The starting design is a helical minibinder of 65 residues, set against a PRC-barrel domain protein from Planctomycetia.

Target sequence, possibly one domain of the protein: MNRLRERLAGLAETRRHVHLTRRVAGGWEATGFVLAVGRRLVLLHQTRDFQLDGLLLLPLQDVARLRCTSVDRFAEKVFAGEGMLDQIGTDLDVSLEGIAPALDDLRRGGRFVVIECESRFDPEDDDFLIGPIVGLNVHEVAMRGFAPDGRWDRKRCRVALDSITQIQFDTPYIEAYRKYLAPPPLPRQLD

Starting binder: DEEFEKKMEEFLKKAYELMKAGKMTKSMFAFELRFFLAEYAPPEERRKYFRILMGIFRELESKLR

Modelled complex:
């Protein structure tokens, strides 16, 4: 059991706010309340500008630094003062054993997801996908995407699980699309 | 070329106004940027400009804090 996972487990017990520095292209930071940690993943309730911004799954192997400082304690004070503490968390039971079982739980839970592959170098690969999961095996996830104007893509995209550096669900942005997209033009079919 | 650069500046200006209003996250920017580049950028340069503009987004985001 590594020290990072043990620290995160302790912070999850009291749902502390943290800043995580990540080993991904661009050094993107993640900020939020620690909800849970498992074998390979941490789950945050993401924050931005003192607002909740959905759920975030991050591979533990990509976490470079964990900070929980007076800045985080101030954020906790703001969320408490705004009466938002009871909005922190999720009722979906998502596995934190790895990317594949987490995605399977999200698929079965009917979630649209955002998937990012932030460290890939292939210019023809998608670095960002949003939509429902329409296929999953031990190597890849398949998704049906859509354009920003709500038009469903005709083709499904497949992404190697080993390339995934974050997964988001239940963000206000995702929920806006899920709520207002038309049903897909064709029902899900065999791949 | 000058036309692509003009479109890029317009894209960034719009994104920056939304960022100031708290209505543009990294994920939203990346999503919009991918489609912007598909429409306006030469195919062989899309990943290059994606990285450049994501870097600019990060810089602008830090200035707004």
């Amino acid at each position: 059991m590594n020290r990072l996972r043990e620290r995160l487990a302790g912070l999850a017990e009291t749902r502390r706010h943290v800043h995580l520095t990540r080993r991904v292209a661009g050094g993107w930071e993640a900020t939020g309340f620690v909800l849970a940690v498992g074998r390979r993943l941490v789950l945050l309730h993401q924050t931005r500008d003192f607002q909740l911004d959905g759920l975030l799954l991050l591979p533990l192997q990509d976490v470079a630094r964990l900070r929980c400082t007076s800045v985080d304690r101030f954020a906790e004070k703001v969320f408490a003062g705004e009466g938002m503490l009871d909005q922190i968390g999720t009722d979906l039971d998502v596995s934190l054993e790895g990317i594949a079982p987490a995605l399977d739980d999200l698929r079965r839970g009917g979630r649209f997801v955002v998937i990012e592959c932030e460290s890939r170098f292939d210019p023809e690969d998608d670095d960002f996908l949003i939509g429902p999961i329409v296929g999953l095996n031990v190597h890849e996830v398949a998704m049906r995407g859509f354009a920003p104007d709500g038009r469903w893509d005709r083709k499904r995209c497949r992404v190697a699980l080993d390339s995934i550096t974050q997964i988001q669900f239940d963000t206000p942005y995702i929920e806006a699309y899920r709520k207002y997209l038309a049903p897909p033009p064709l029902p899900r079919q065999l791949d | 070329d000058e036309e692509f650069e003009k479109k890029m500046e317009e894209f960034l200006k719009k994104a920056y106004e939304l960022m100031k209003a708290g209505k543009m996250t990294k994920s939203m920017f990346a999503f919009e940027l991918r489609f912007f580049l598909a429409e306006y950028a030469p195919p062989e340069e899309r990943r290059k400009y994606f990285r450049i503009l994501m870097g600019i987004f990060r810089e602008l985001e830090s200035k707004l804090r």

All structures and binding outcomes here come from computer prediction, with nothing measured experimentally.

The binder's second helix lies against a largely nonpolar target surface that includes F128, F146, P148 and Y173, and the loop before it touches target R48. Its third helix reaches target G26, W28 and F121. Each mutant is made from, and compared with, the best design so far, called the incumbent.

What does F35L/R47K do? Binder F35, in the second helix, rests on target A147 and P148, while R47, in the third, lies against target F121 and hydrogen-bonds to its backbone.

Result: The mutant comes out behind in the prediction, with no reliable binding arrangement. Leucine offers less surface than phenylalanine and lysine fewer hydrogen-bond donors than arginine, but neither substitution can be singled out.

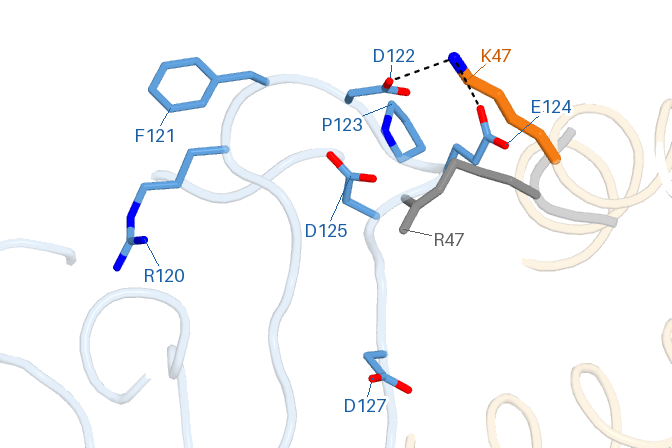
R47K near target F121, D122 and P123, with the old side chain in gray, the new one in orange and target residues in blue. Throughout, dashed lines are the polar contacts of just the one model drawn; the text goes by what most predictions agree on, which may be fewer bonds.

How does K26L fare? Binder K26, early in the second helix, forms salt bridges with target E116 and E118 and leans on W28, though it also sits near the like charge of R22.

Result: The modelled interaction gets weaker, and the binder's placement becomes uncertain. Leucine cannot form salt bridges, which probably costs more than escaping the repulsion saves.

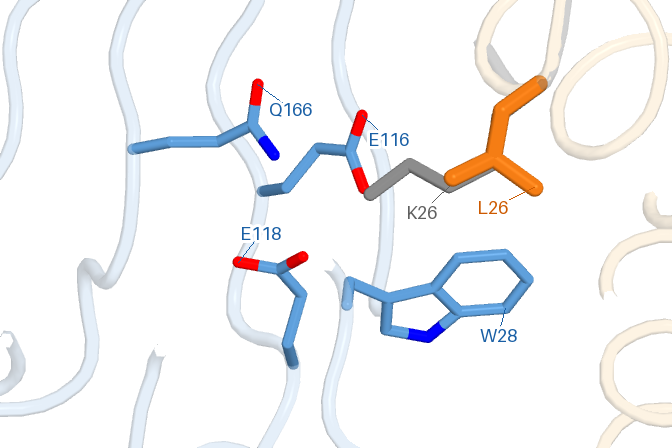
K26L laid onto the earlier design's pose, beside target W28, E116 and E118.

What follows from G22D/M28F? Binder G22, in the loop, makes a backbone hydrogen bond to target R48, and M28, in the second helix, touches target Y173.

Result: The pair is predicted to diminish binding and yields no dependable pose. The loop may need glycine's flexibility, or a rigid ring may fit poorly where methionine could bend.

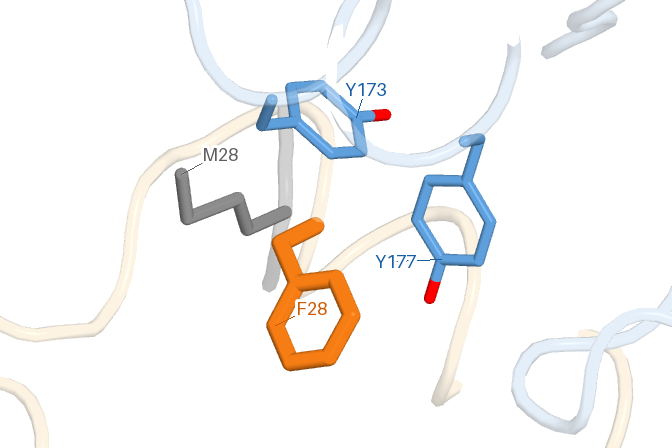
M28F beside target Y173 and Y177.

What is the effect of F31Y? Binder F31, in the second helix, nestles among target F128, I130, F146, A147, P148, Y173 and Y177.

Result: This substitution is predicted to be damaging, and the binder no longer docks convincingly. Tyrosine adds only a hydroxyl, so the pocket may lack room at the tip of the ring.

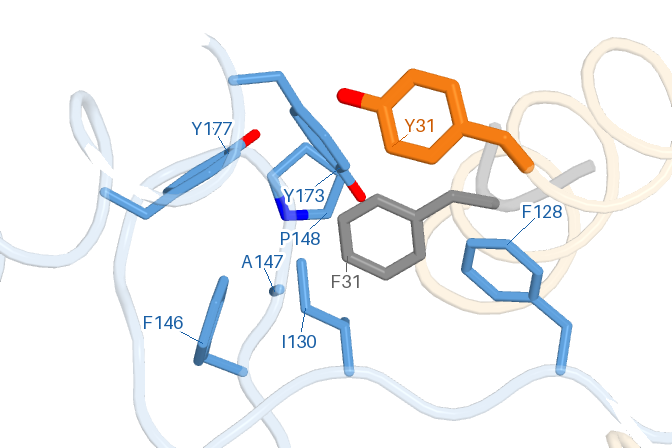
F31Y among target F128, I130, F146, P148, Y173 and Y177.

How does R47A/M54V compare? Both positions are in the binder's third helix, where R47 contacts target F121 and M54 lies on target W28.

Result: The mutant falls behind in the prediction, without a trustworthy pose. Shortening both side chains could loosen this helix's hold, though their separate effects are unknown.

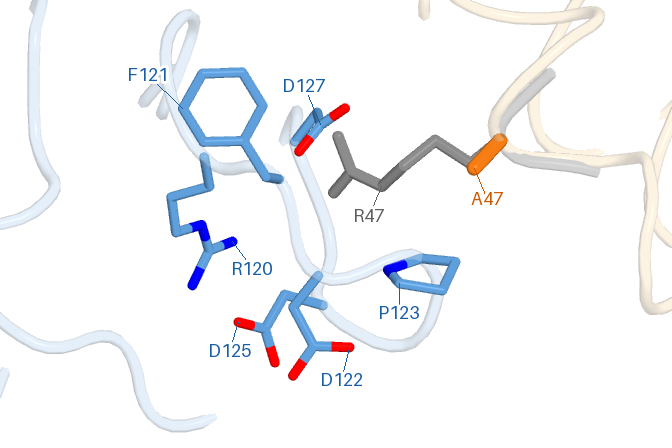
R47A laid onto the earlier design's pose, near target F121, D122 and P123.

What happens with R34E? Binder R34, in the second helix, hydrogen-bonds to the backbone of target F128.

Result: Predicted binding weakens, and no clear placement emerges. Glutamate cannot donate that hydrogen bond, and target D126 and D127 probably repel its negative charge.

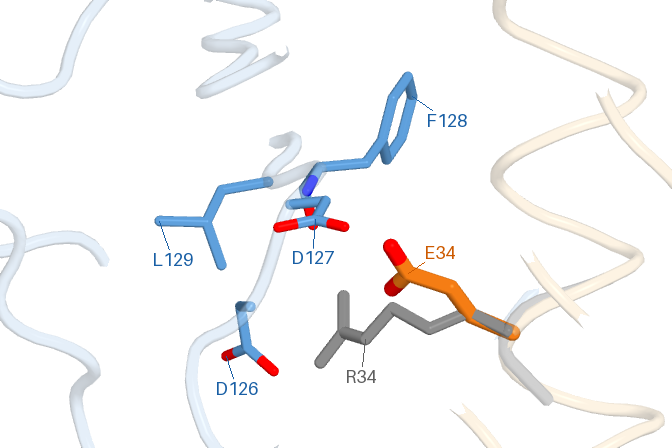
R34E laid onto the earlier design's pose, near target D126, D127 and F128.

What happens with R34K, which replaces the same arginine and its link to the target F128 backbone?

Result: The modelled interaction gets much stronger, and this mutant becomes the incumbent. K34 keeps the backbone hydrogen bond and adds a salt bridge with target D127. Elsewhere, binder R47 gains a bond to the target D126 backbone, while binder S27 stops packing against target F128. Lysine's compact charged tip seems better placed than arginine's to serve both the backbone and the acid.

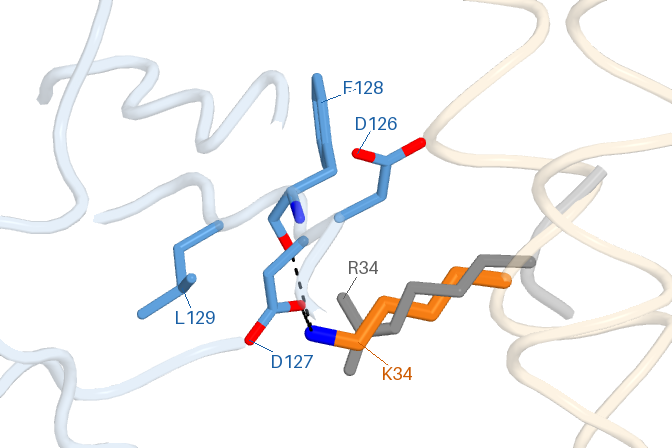
R34K near target D126, D127 and F128.

What does M54N do? In the incumbent, binder M54 only grazes target W28.

Result: It comes out far behind in the prediction. N54 makes no lasting target contact. Binder K26 loses its salt bridges to target E116 and E118, which pair with binder R58 instead. Asparagine is polar and a poor helix former, so it may unsettle the third helix and shift the interface.

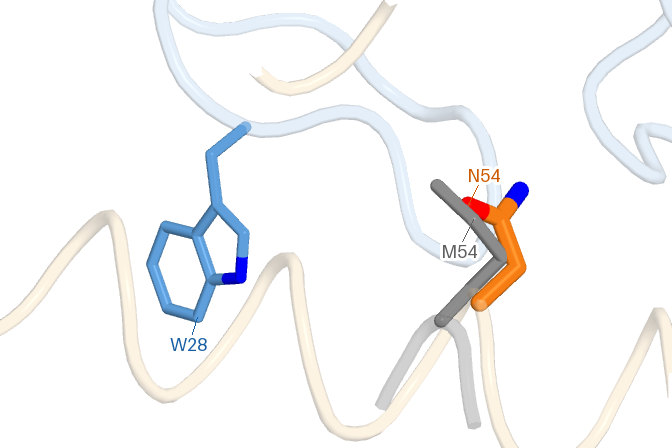
M54N beside target W28.

How does F31H fare? Binder F31 still fills the pocket lined by target F128, I130, F146, A147, P148, Y173 and Y177.

Result: The substitution is predicted to boost binding greatly, and it joins R34K in the incumbent. H31 keeps the packing, except against A147, and hydrogen-bonds to target Y173 and the F146 backbone. Binder F35 also reaches target D153, binder F50 meets target F128, and binder R47 pairs with target D127. A compact ring with polar nitrogens apparently fills the pocket while satisfying partners that phenylalanine cannot.

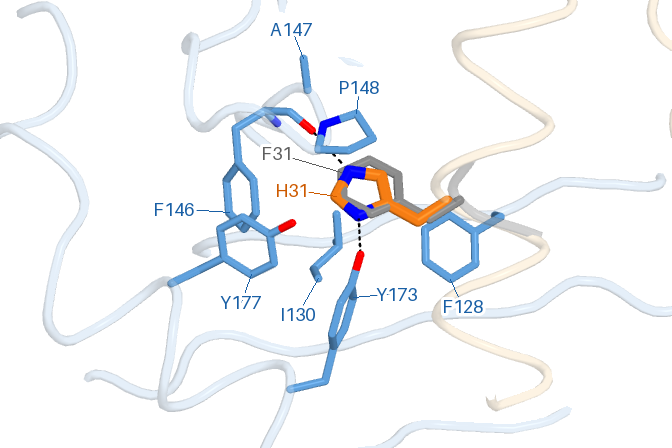
F31H among target F128, I130, F146, P148, Y173 and Y177.

What follows from E32Q/M54V? Binder E32, in the second helix, rests on target P148, and M54 brushes target W28.

Result: The modelled interaction gets weaker. Q32 still touches P148 and V54 packs against W28, but binder K34 trades target D127 for D126, binder F35 leaves target D153, and binder R47 rearranges its bonds to the target backbone. These shifts do not clearly explain the decline or pin it on either substitution.

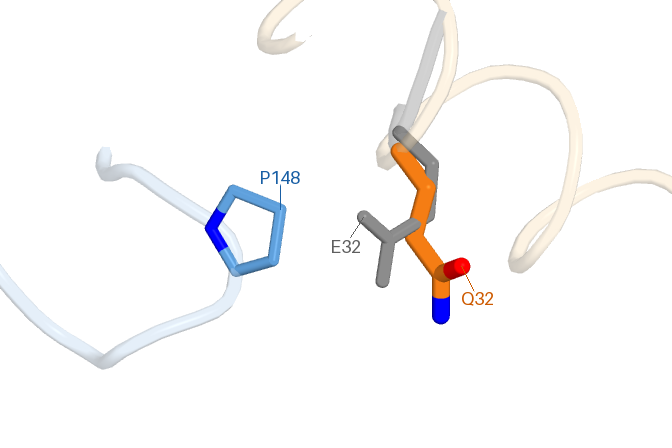
E32Q beside target P148.

What is the effect of H31Y? Binder H31 packs in its pocket and hydrogen-bonds to target Y173 and the F146 backbone.

Result: The change is predicted to be severely damaging, leaving no credible pose. As with F31Y, tyrosine is probably too long, and it cannot offer hydrogen bonds from the same places as histidine.

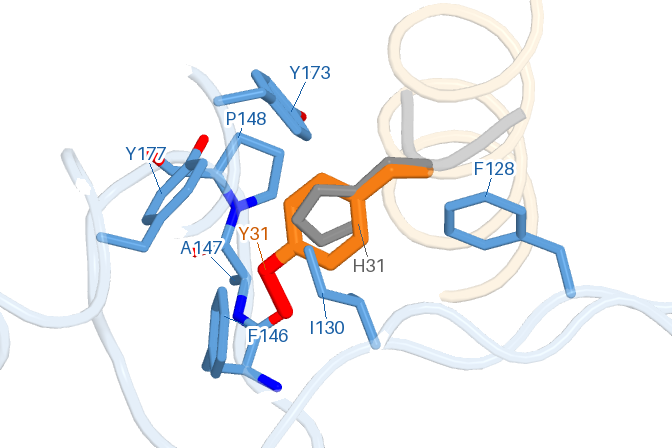
H31Y among target F128, F146, P148, Y173 and Y177.

How does R47Y/G55M compare? Binder R47 now lies against target E124, bonds to the E124 and D126 backbone, and forms a salt bridge with D127. Binder G55, also in the third helix, has no consistent target contact.

Result: This mutant comes out ahead in the prediction, and both substitutions are carried forward. Y47 lies against and hydrogen-bonds to target E124, and M55 reaches target G26, although binder F50 leaves target F128. Methionine adds contact surface and may steady the helix, while tyrosine combines a flat ring with a hydrogen-bond donor. Either or both could account for the gain.

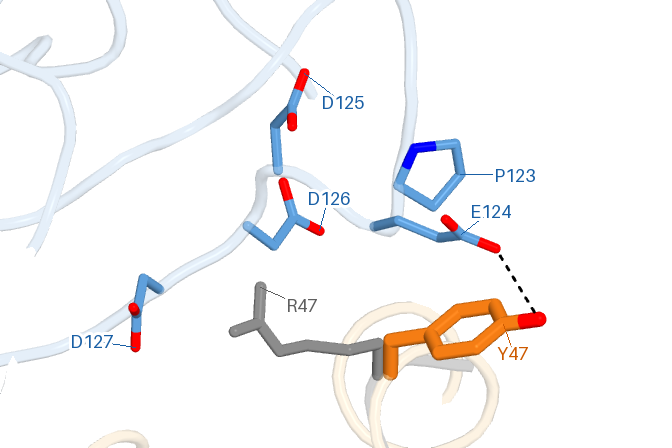
R47Y near target P123, E124, D126 and D127.

What does A30F do? Binder A30, in the second helix, sits against target F128.

Result: Predicted binding drops sharply. F30 touches target E116 as well as F128, but binder S27 loses its hydrogen bond to E116, and binder R51 loses its hold on target S119 and P123. The bulky ring probably crowds a close-fitting spot and displaces its neighbours.

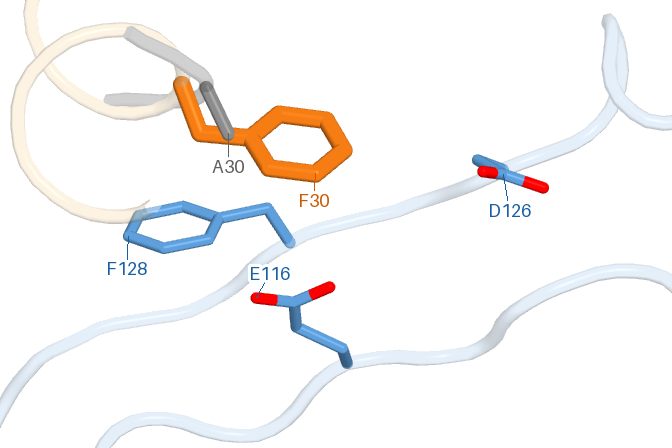
A30F near target E116, D126 and F128.

How does R58Y fare? Binder R58, in the third helix, lies against target G26 and W28 and hydrogen-bonds to the G26 backbone.

Result: The modelled interaction gets far weaker. Y58 retains only the W28 contact. Binder S27 loses its bond to target E116, and binder K34 swaps target D127 for D126. Arginine's long, flexible reach to the G26 backbone may help hold the binder in position.

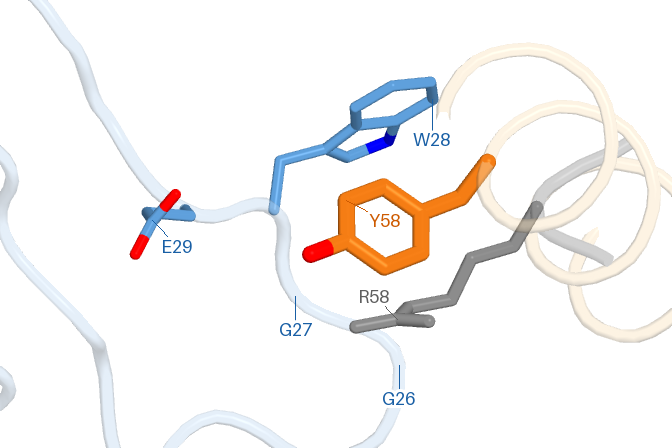
R58Y near target G26, G27 and W28.

What happens with H31N? Binder H31 combines broad packing in its pocket with hydrogen bonds to target Y173 and the F146 backbone.

Result: The mutant lands far behind in the prediction. N31 preserves the hydrogen bonds and still touches target F128 and Y173, but loses I130, F146, P148 and Y177 as packing partners. The links from binder S27 to target E116 and binder K34 to target D127 also go. Hydrogen bonding seems insufficient without a ring to fill the space.

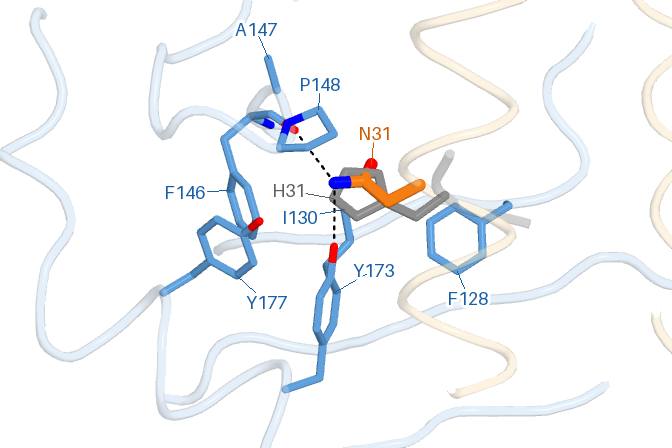
H31N among target F128, I130, F146, P148, Y173 and Y177.

The best design overall is F31H/R34K/R47Y/G55M, which has a confidently modelled interface and is predicted to bind far better than the start.

Final binder: DEEFEKKMEEFLKKAYELMKAGKMTKSMFAHELKFFLAEYAPPEERYKYFRILMMIFRELESKLR

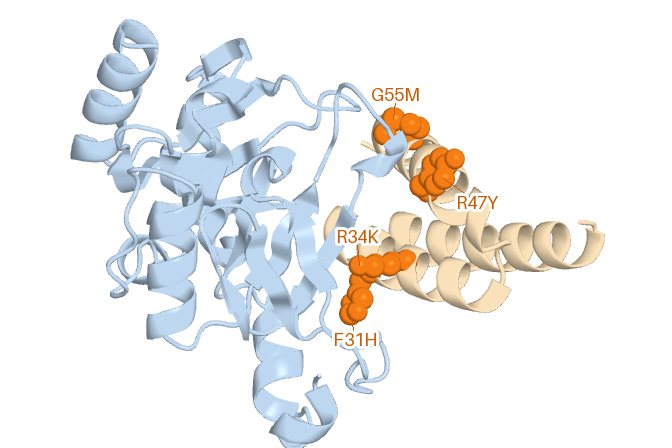
The final complex, with the target in pale blue, the binder in pale orange and the side chains that differ from the start as orange spheres.

For this target, the predictions favor a second helix anchored by histidine at binder position 31, which both fills the pocket and bonds to target F146 and Y173. They favor lysine at 34 for target D127 and the F128 backbone, lysine at 26 for target E116 and E118, and a small side chain at 30. On the third helix, they favor arginine at 58 against target G26 and W28, retention of methionine at 54, and tyrosine at 47 together with methionine at 55. Binder G22, M28, E32 and F35 remain in place, though they are changed only in paired substitutions. The choices to avoid, on these predictions, are tyrosine or asparagine at 31, a negative charge at 34, leucine at 26, a bulky ring at 30, asparagine at 54 and tyrosine at 58.